# Mutating a minibinder against a HicA family toxin

The target is a type II toxin-antitoxin system HicA family toxin from a Dehalococcoidia bacterium.

Target sequence: MNENRRLRVPNSKLLARLKNSQRNVSYRELRSLLESYGFVLSRSRGSHRVFGYPGSPIKLTVVESDEVRPVYVRTAIQKIEEAVSLR

Starting minibinder: NKKKKKEEILDKVIEANDLISYLDDDSADEFFEKIAAVPDKFFDDEEDDEEEAEEVEQELEEIIEEIKKAL

A model of the two together, with the target as the first chain:
Amino acid sequence: MNENRRLRVPNSKLLARLKNSQRNVSYRELRSLLESYGFVLSRSRGSHRVFGYPGSPIKLTVVESDEVRPVYVRTAIQKIEEAVSLR
Amino acid sequence: NKKKKKEEILDKVIEANDLISYLDDDSADEFFEKIAAVPDKFFDDEEDDEEEAEEVEQELEEIIEEIKKAL
Repeated sequence: MNENRRLRVPNSKLLARLKNSQRNVSYRELRSLLESYGFVLSRSRGSHRVFGYPGSPIKLTVVESDEVRPVYVRTAIQKIEEAVSLR
Repeated sequence: NKKKKKEEILDKVIEANDLISYLDDDSADEFFEKIAAVPDKFFDDEEDDEEEAEEVEQELEEIIEEIKKAL
């Protein structure tokens, strides 16, 4: 019996897809990607969500919505790549 | 050069987003709404108005300076 005790497996396929197109990305999708790369939600107010990468100064703020603005998707991609370079 | 302008705008948005992460929630909400007003076309490879792009870059710089004062 294999149990998946950790849900933070990097989702490199999703990252590649978002690098190809930053349109039509939901907050749930972006959060799932961020969490798969080890980001942790640290603050929430209204529709604003702040993610951090533990052990580093890397942070990201996004708006929870059915479609995340492309500017925030591009920002998230940049932050994920920065976090990967630390590994 | 339009490629250079788009990169400069993206760089400023990234800088502002990073700074917002250090603010309390009320302040962050205010500045997030200001950044959200930036048209998406400046982050795609689509054509844009050079005059509008210069105005947006200046607005982002002012927002960044306001965020720095709020830190």

Every structure and every verdict on binding here comes from computation, not from experiment.

## F43D

What happens when F43, in the binder's second helix, becomes aspartate? The mutation is expected to hurt. F43 rests against the target's V71 and R74, and its backbone hydrogen-bonds to R74. The variant cannot be placed reliably, so its contacts are unknown, but a short, charged side chain is probably a poor substitute for that nonpolar surface.

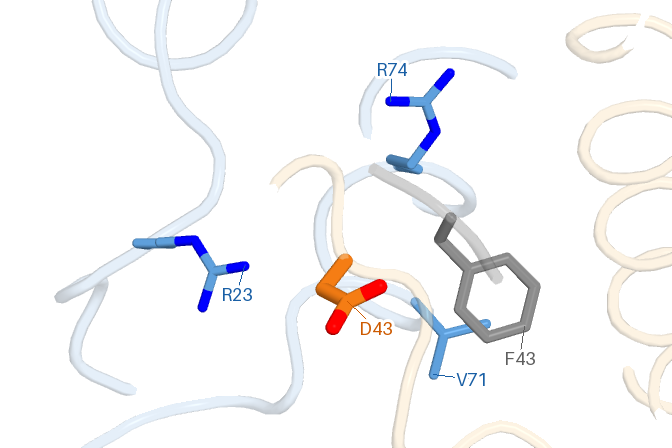
F43D overlaid on the earlier pose, with the old side chain gray, the new one orange and target residues R23, V71 and R74 blue. Dashes in these pictures mark polar contacts in a single prediction; the description keeps to bonds found in a majority of the models.

## D29F

Can phenylalanine replace D29 in the same helix? This variant ranks lower than the starting design. D29 lies against H48 on a target strand and hydrogen-bonds to it. A phenyl ring cannot make that bond, which may be the cost, though the model finds no dependable arrangement to inspect.

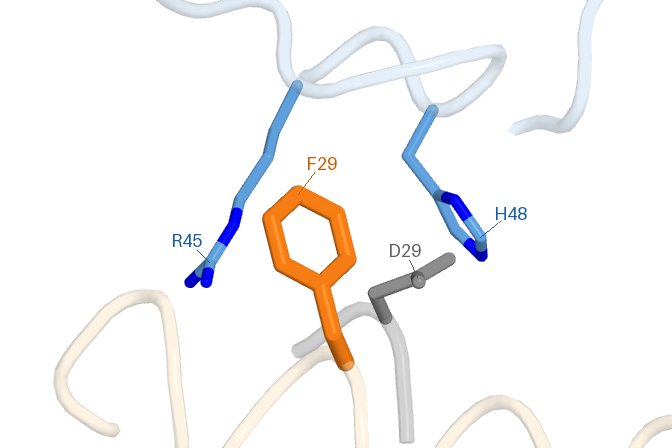
D29F beside target residues R45 and H48.

## F32Y, D44P and E46D

How do F32Y and D44P in the second helix fare alongside E46D in the following loop? Together they are predicted to weaken binding. F32 nestles among the target's H48, T61, V62, V63 and Y72, while D44 forms a salt bridge to target R23, which E46 only grazes. The variant's placement is uncertain. A crowded hydroxyl or a proline straining the helix could each be responsible.

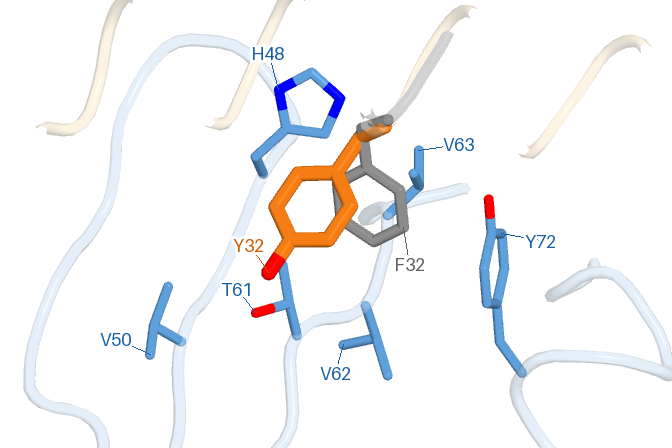
F32Y overlaid on the earlier pose, among target residues H48, V50, T61, V62, V63 and Y72.

## L23Q and F32A

What about shrinking F32 to alanine while the binder's loop residue L23 becomes glutamine? By the model, this pair is less likely to bind, and no trustworthy complex emerges. L23 only brushes target R43, so losing the well-surrounded ring is the likelier cause, although the mutations are not separated.

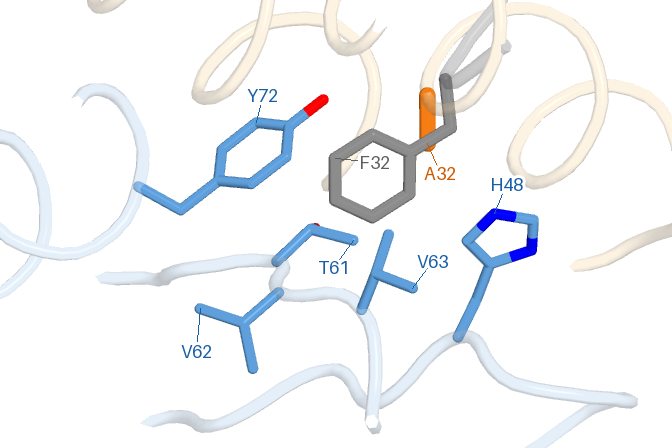
F32A overlaid on the earlier pose, with target residues H48, T61, V62, V63 and Y72.

## P39A

Does it matter if P39, inside the second helix, becomes alanine? The variant ranks far higher and becomes the current lead.

The proline has no lasting contact with the target, whereas alanine sits against target V71. The binder's neighboring D40 gains a hydrogen bond to the V71 backbone, and its S21 and Y22 hydrogen-bond to target K59. In exchange, binder N17 leaves target T75, and binder A36 loses its backbone bond to target R69. Proline lacks the amide hydrogen that helices rely on, so alanine plausibly lets this stretch settle better while offering a methyl group to the valine.

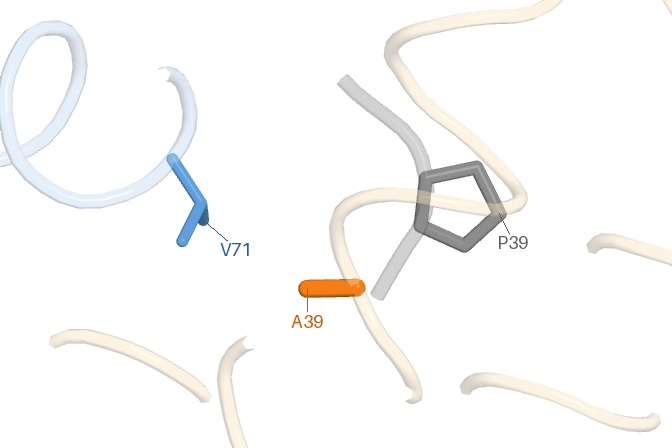
P39A beside target V71, with the old binder overlaid on the new pose.

## N17L and F32A

With A39 in place, how does F32A do when paired with N17L in the first helix? The combination is expected to hurt. L17 touches the target's T61 and Y72 but cannot reproduce asparagine's hydrogen bond to the T61 backbone. A32 keeps a backbone bond to Y72 and loses the ring's packing. The salt bridge from binder D18 to target K79 also goes, and either mutation could be to blame.

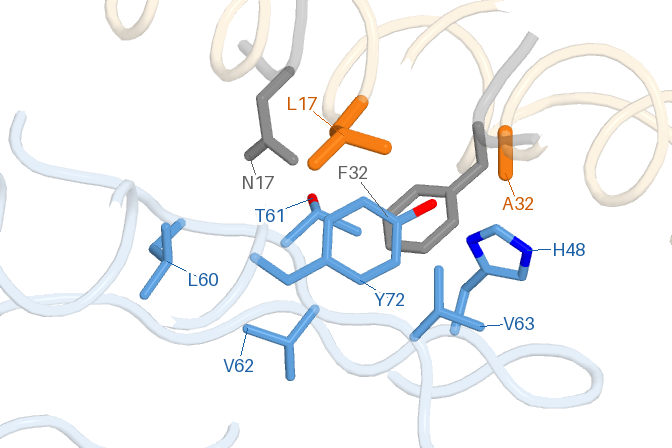
F32A and N17L with target residues H48, L60, T61, V62, V63 and Y72.

## E33V

What does valine do in place of E33 in the second helix? It is predicted to weaken binding. Neither residue holds a steady contact, and binder I14 actually gains one with target T75, so the interface does not explain the drop. Valine's low preference for helices is one possibility.

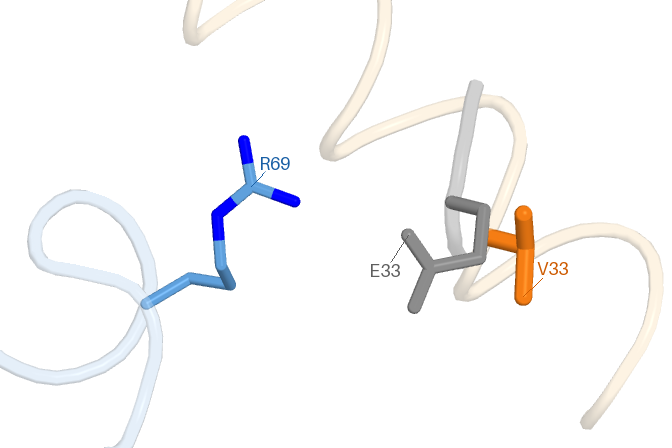
E33V near target R69.

## A37D

And if A37, a turn further along, becomes aspartate? This mutation is predicted to strengthen binding, and it joins P39A in the current lead. Alanine hardly reaches R69 in a target loop, but aspartate forms a salt bridge with it. Since binder D40 already pairs with that arginine, R69 seems to welcome more negative charge around it.

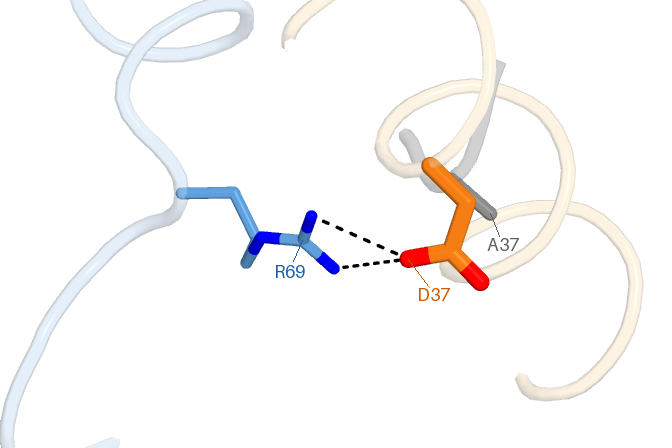
A37D beside target R69.

## S21E

Does an acid suit position 21 in the first helix? On its own, S21E ranks lower than the current lead. Serine hydrogen-bonds to target K59 and, through its backbone, to target R43. Glutamate instead makes a salt bridge with K59 and a hydrogen bond to target T61.

Meanwhile, binder N17 loses its hold on T61, and binder D18 parts from target K79. New contacts from the binder's I14 and L23 to the target's T75 and R45 apparently do not compensate.

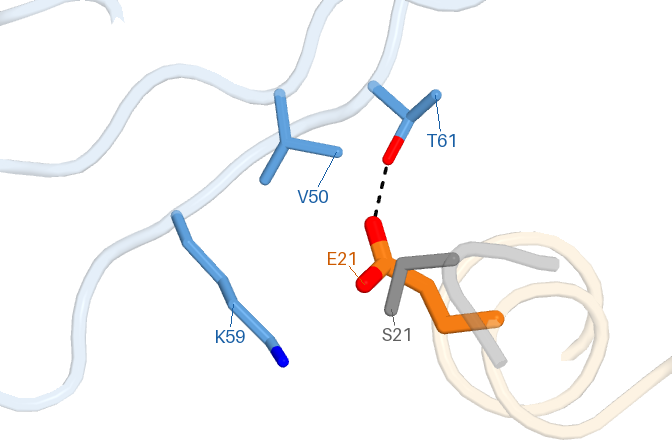
S21E with target residues V50, K59 and T61.

## E7Q and D44E

What comes of two conservative swaps, E7Q in the first helix and D44E in the second? They are expected to help, and both enter the current lead. E7 has no stable partner on the target, while Q7, whose amide can both donate and accept, hydrogen-bonds to Q78 on a target helix. Position 44 is now disengaged with either acid. That points toward Q7, though no variant isolates it.

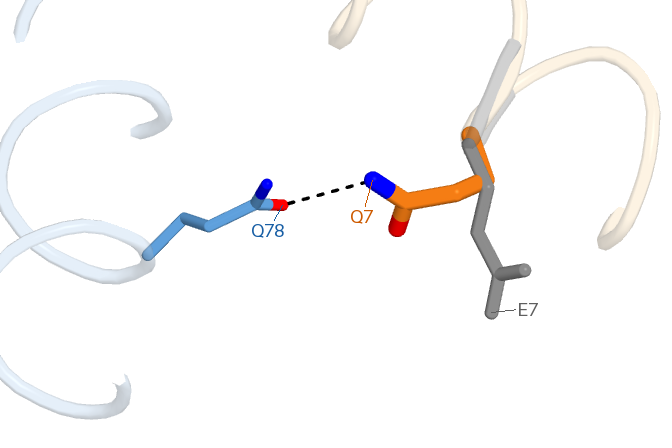
E7Q beside target Q78.

## N17F and E52I

How does the binder take two hydrophobic mutations, N17F in the first helix and E52I in the third? The model finds it far less likely to bind. F17 gives up the hydrogen bond and packing with target T61 and merely skims the target's Y72 and T75. Nearby, the binder's S21 and Y22 lose their bonds to target R43 and K59, respectively. Position 52 stays out of the interface, so the bulky ring is the more obvious suspect.

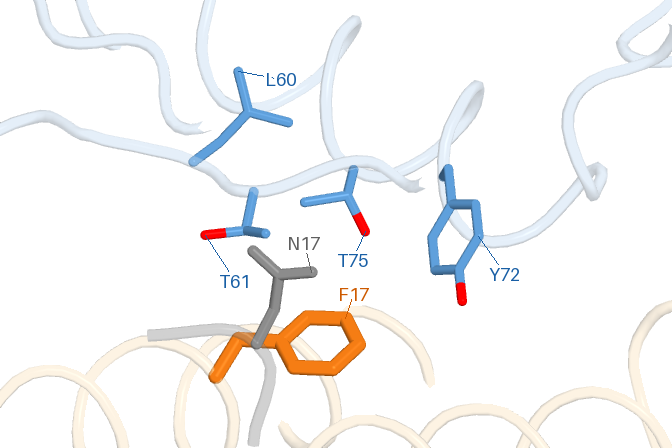
N17F among target residues L60, T61, Y72 and T75.

## F32S

What if F32 alone changes, to serine? Predicted binding weakens sharply. The ring's packing against the target's T61, V62, V63 and Y72 and the backbone bond to Y72 give way to glancing contacts. The binder's Q7 and I14 also disengage from target Q78. A small polar group probably leaves this largely nonpolar patch poorly covered.

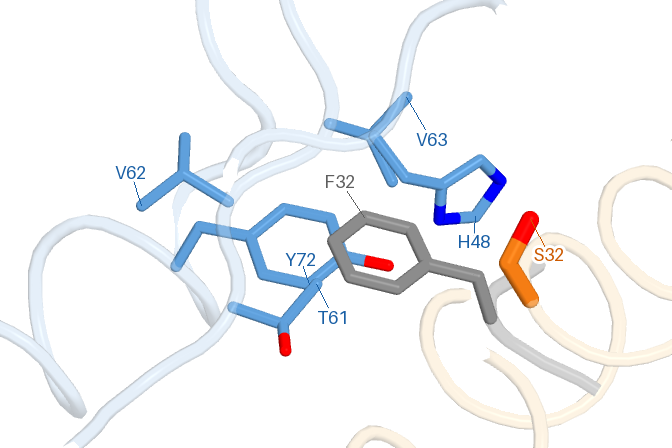
F32S with target residues H48, T61, V62, V63 and Y72.

## D11N and F32S

Does F32S behave differently alongside D11N in the first helix? The pair ranks lower than the current lead, though less dramatically. N11 turns a fleeting contact with target Q78 into a hydrogen bond, and S32 retains the backbone bond to target Y72. These may soften the loss, but the ring's packing is still missing, as is the salt bridge from binder D18 to target K79.

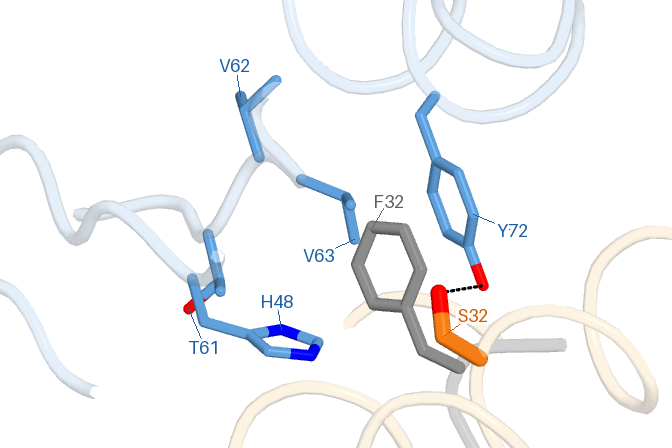
F32S in the double variant, with target residues H48, T61, V62, V63 and Y72.

## L23F

What does a ring do in place of L23, in the loop between the first two helices? The ranking is essentially unchanged, so leucine stays. Leucine grazes target R43 and phenylalanine grazes target R45, while binder D25 stops leaning on R45. Neither side chain at 23 appears engaged enough to matter much.

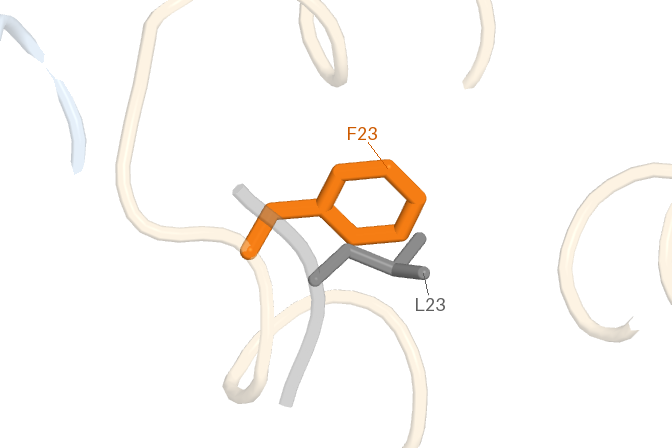
L23F, with no target residue close enough to be drawn.

## D40I

Can isoleucine stand in for D40 in the second helix? The mutation is expected to hurt a great deal. D40 forms a salt bridge with target R69, fits against the target's P70 and V71, and hydrogen-bonds to the V71 backbone. Isoleucine manages only a faint touch on R69. Backbone amides are exposed at the start of a helix, and with an arginine alongside, this part of the target looks well suited to a carboxylate.

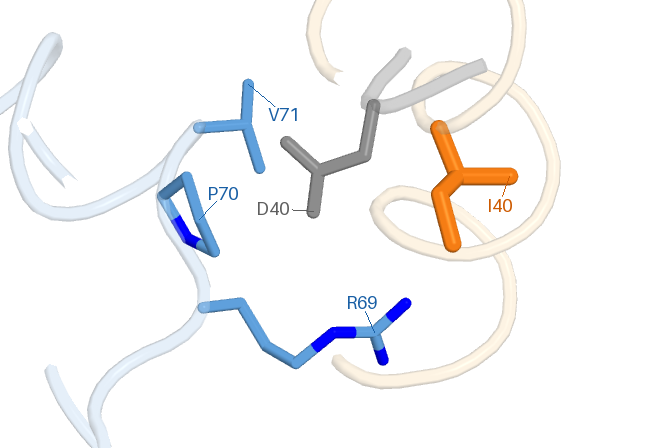
D40I with target residues R69, P70 and V71.

## F43L

How does leucine fare at position 43? Predicted binding is about the same, and the current lead keeps F43. Leucine preserves the packing against the target's V71 and R74, and its backbone hydrogen-bonds to R74. Taken with F43D, this suggests that the position needs hydrophobic bulk but not necessarily a ring.

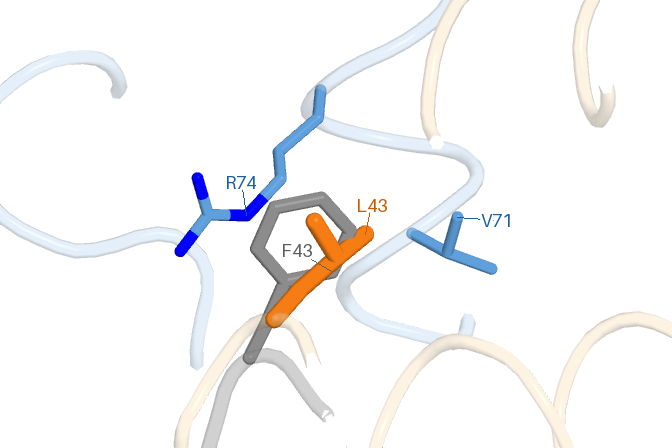
F43L beside target residues V71 and R74.

## S21E, F32A and A70L

What happens when S21E and F32A come together, with A70L in the third helix? The variant ranks higher, and all three mutations pass into the current lead.

Where serine bonded to target K59, E21 now lies across the target's strands, against H48, V50 and T61. It makes a salt bridge to R43, a hydrogen bond to H48 and a backbone bond to R45. A32 gives up the ring's packing and scarcely reaches the target's H48, V63 and Y72. Elsewhere, the binder's L23 and A36 gain backbone bonds to target R45 and R69, respectively, while binder V13 leaves target V71 and Y72.

S21E ranks lower alone, as does F32A with other partners. Perhaps removing the ring lets the binder shift so that glutamate finds a better site. A70L makes no steady contact before or after, but it could still contribute.

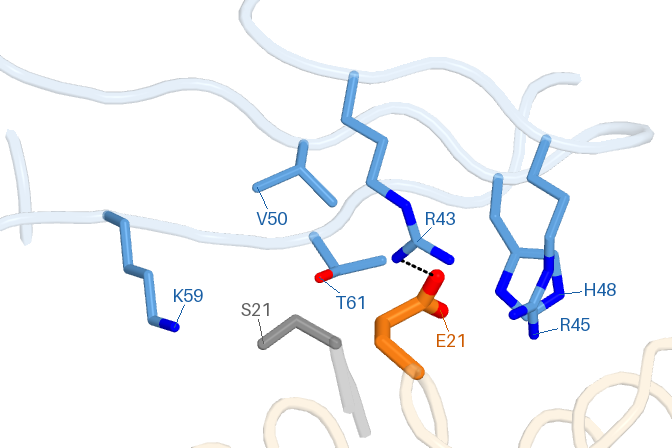
S21E among target residues R43, R45, H48, V50, K59 and T61.

## D11N and A32S

On this background, what do D11N and A32S do? They are predicted to weaken binding greatly. Local contacts hardly explain it: either residue at 11 hydrogen-bonds to target Q78, and either at 32 only skims the target. Binder V13 regains target V71, while binder E21 loses its packing against target T61. Every variant with S32 ranks lower, which hints that a hydroxyl is unwelcome there.

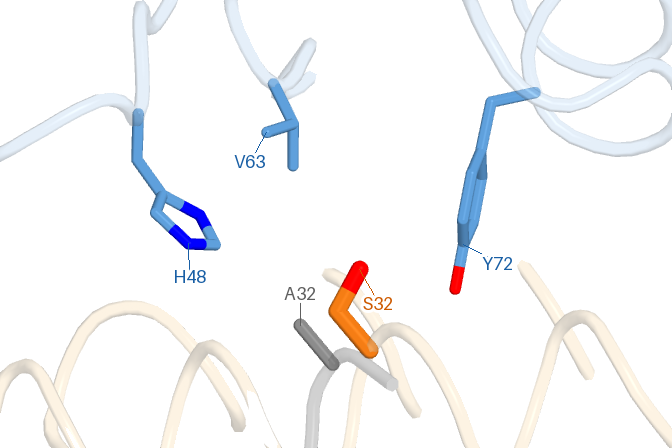
A32S near target residues H48, V63 and Y72.

## The best design

The best design overall carries E7Q, S21E, F32A, A37D, P39A, D44E and A70L. It ranks far higher than the start, and its interface is predicted with confidence.

Final sequence: NKKKKKQEILDKVIEANDLIEYLDDDSADEFAEKIADVADKFFEDEEDDEEEAEEVEQELEEIIEEIKKLL

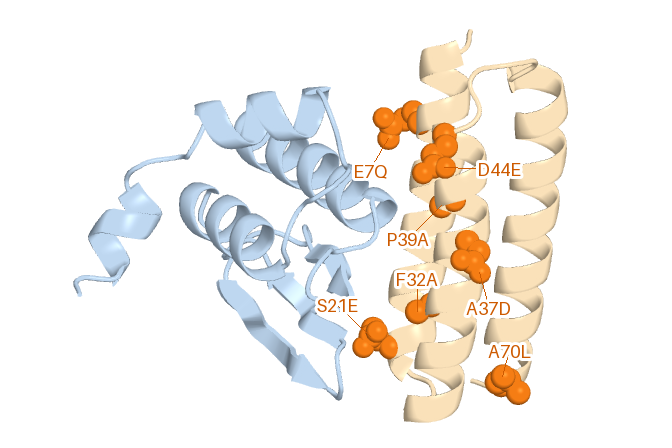
The final complex, with the target pale blue, the binder pale orange and side chains that differ from the start as orange spheres.

## What this target wants from a binder

The predictions favor acidic side chains facing the target's arginines. The binder's E33, D37 and D40 surround target R69, with D40 also bonding to the V71 backbone. Along the target's strands, binder E21 pairs with R43, D25 pairs with R45, and D29 hydrogen-bonds to H48.

Against the target's helix, they favor nonpolar packing: alanine at binder position 39 against V71, phenylalanine or leucine at 43 against R74, and the binder's L10 and I14 further along. Polar groups at binder positions 7 and 11 supply hydrogen bonds to target Q78.

Binder positions 21 and 32 appear best chosen together. Serine goes with phenylalanine, while glutamate with alanine, seen only alongside A70L, ranks higher still.

The predictions argue against proline at 39, aspartate at 43, and hydrophobic replacements for the acids at 29, 33 and especially 40. Serine at 32 is consistently disfavored, and variants with a hydrophobic residue at 17 also rank lower, though each carries a second mutation.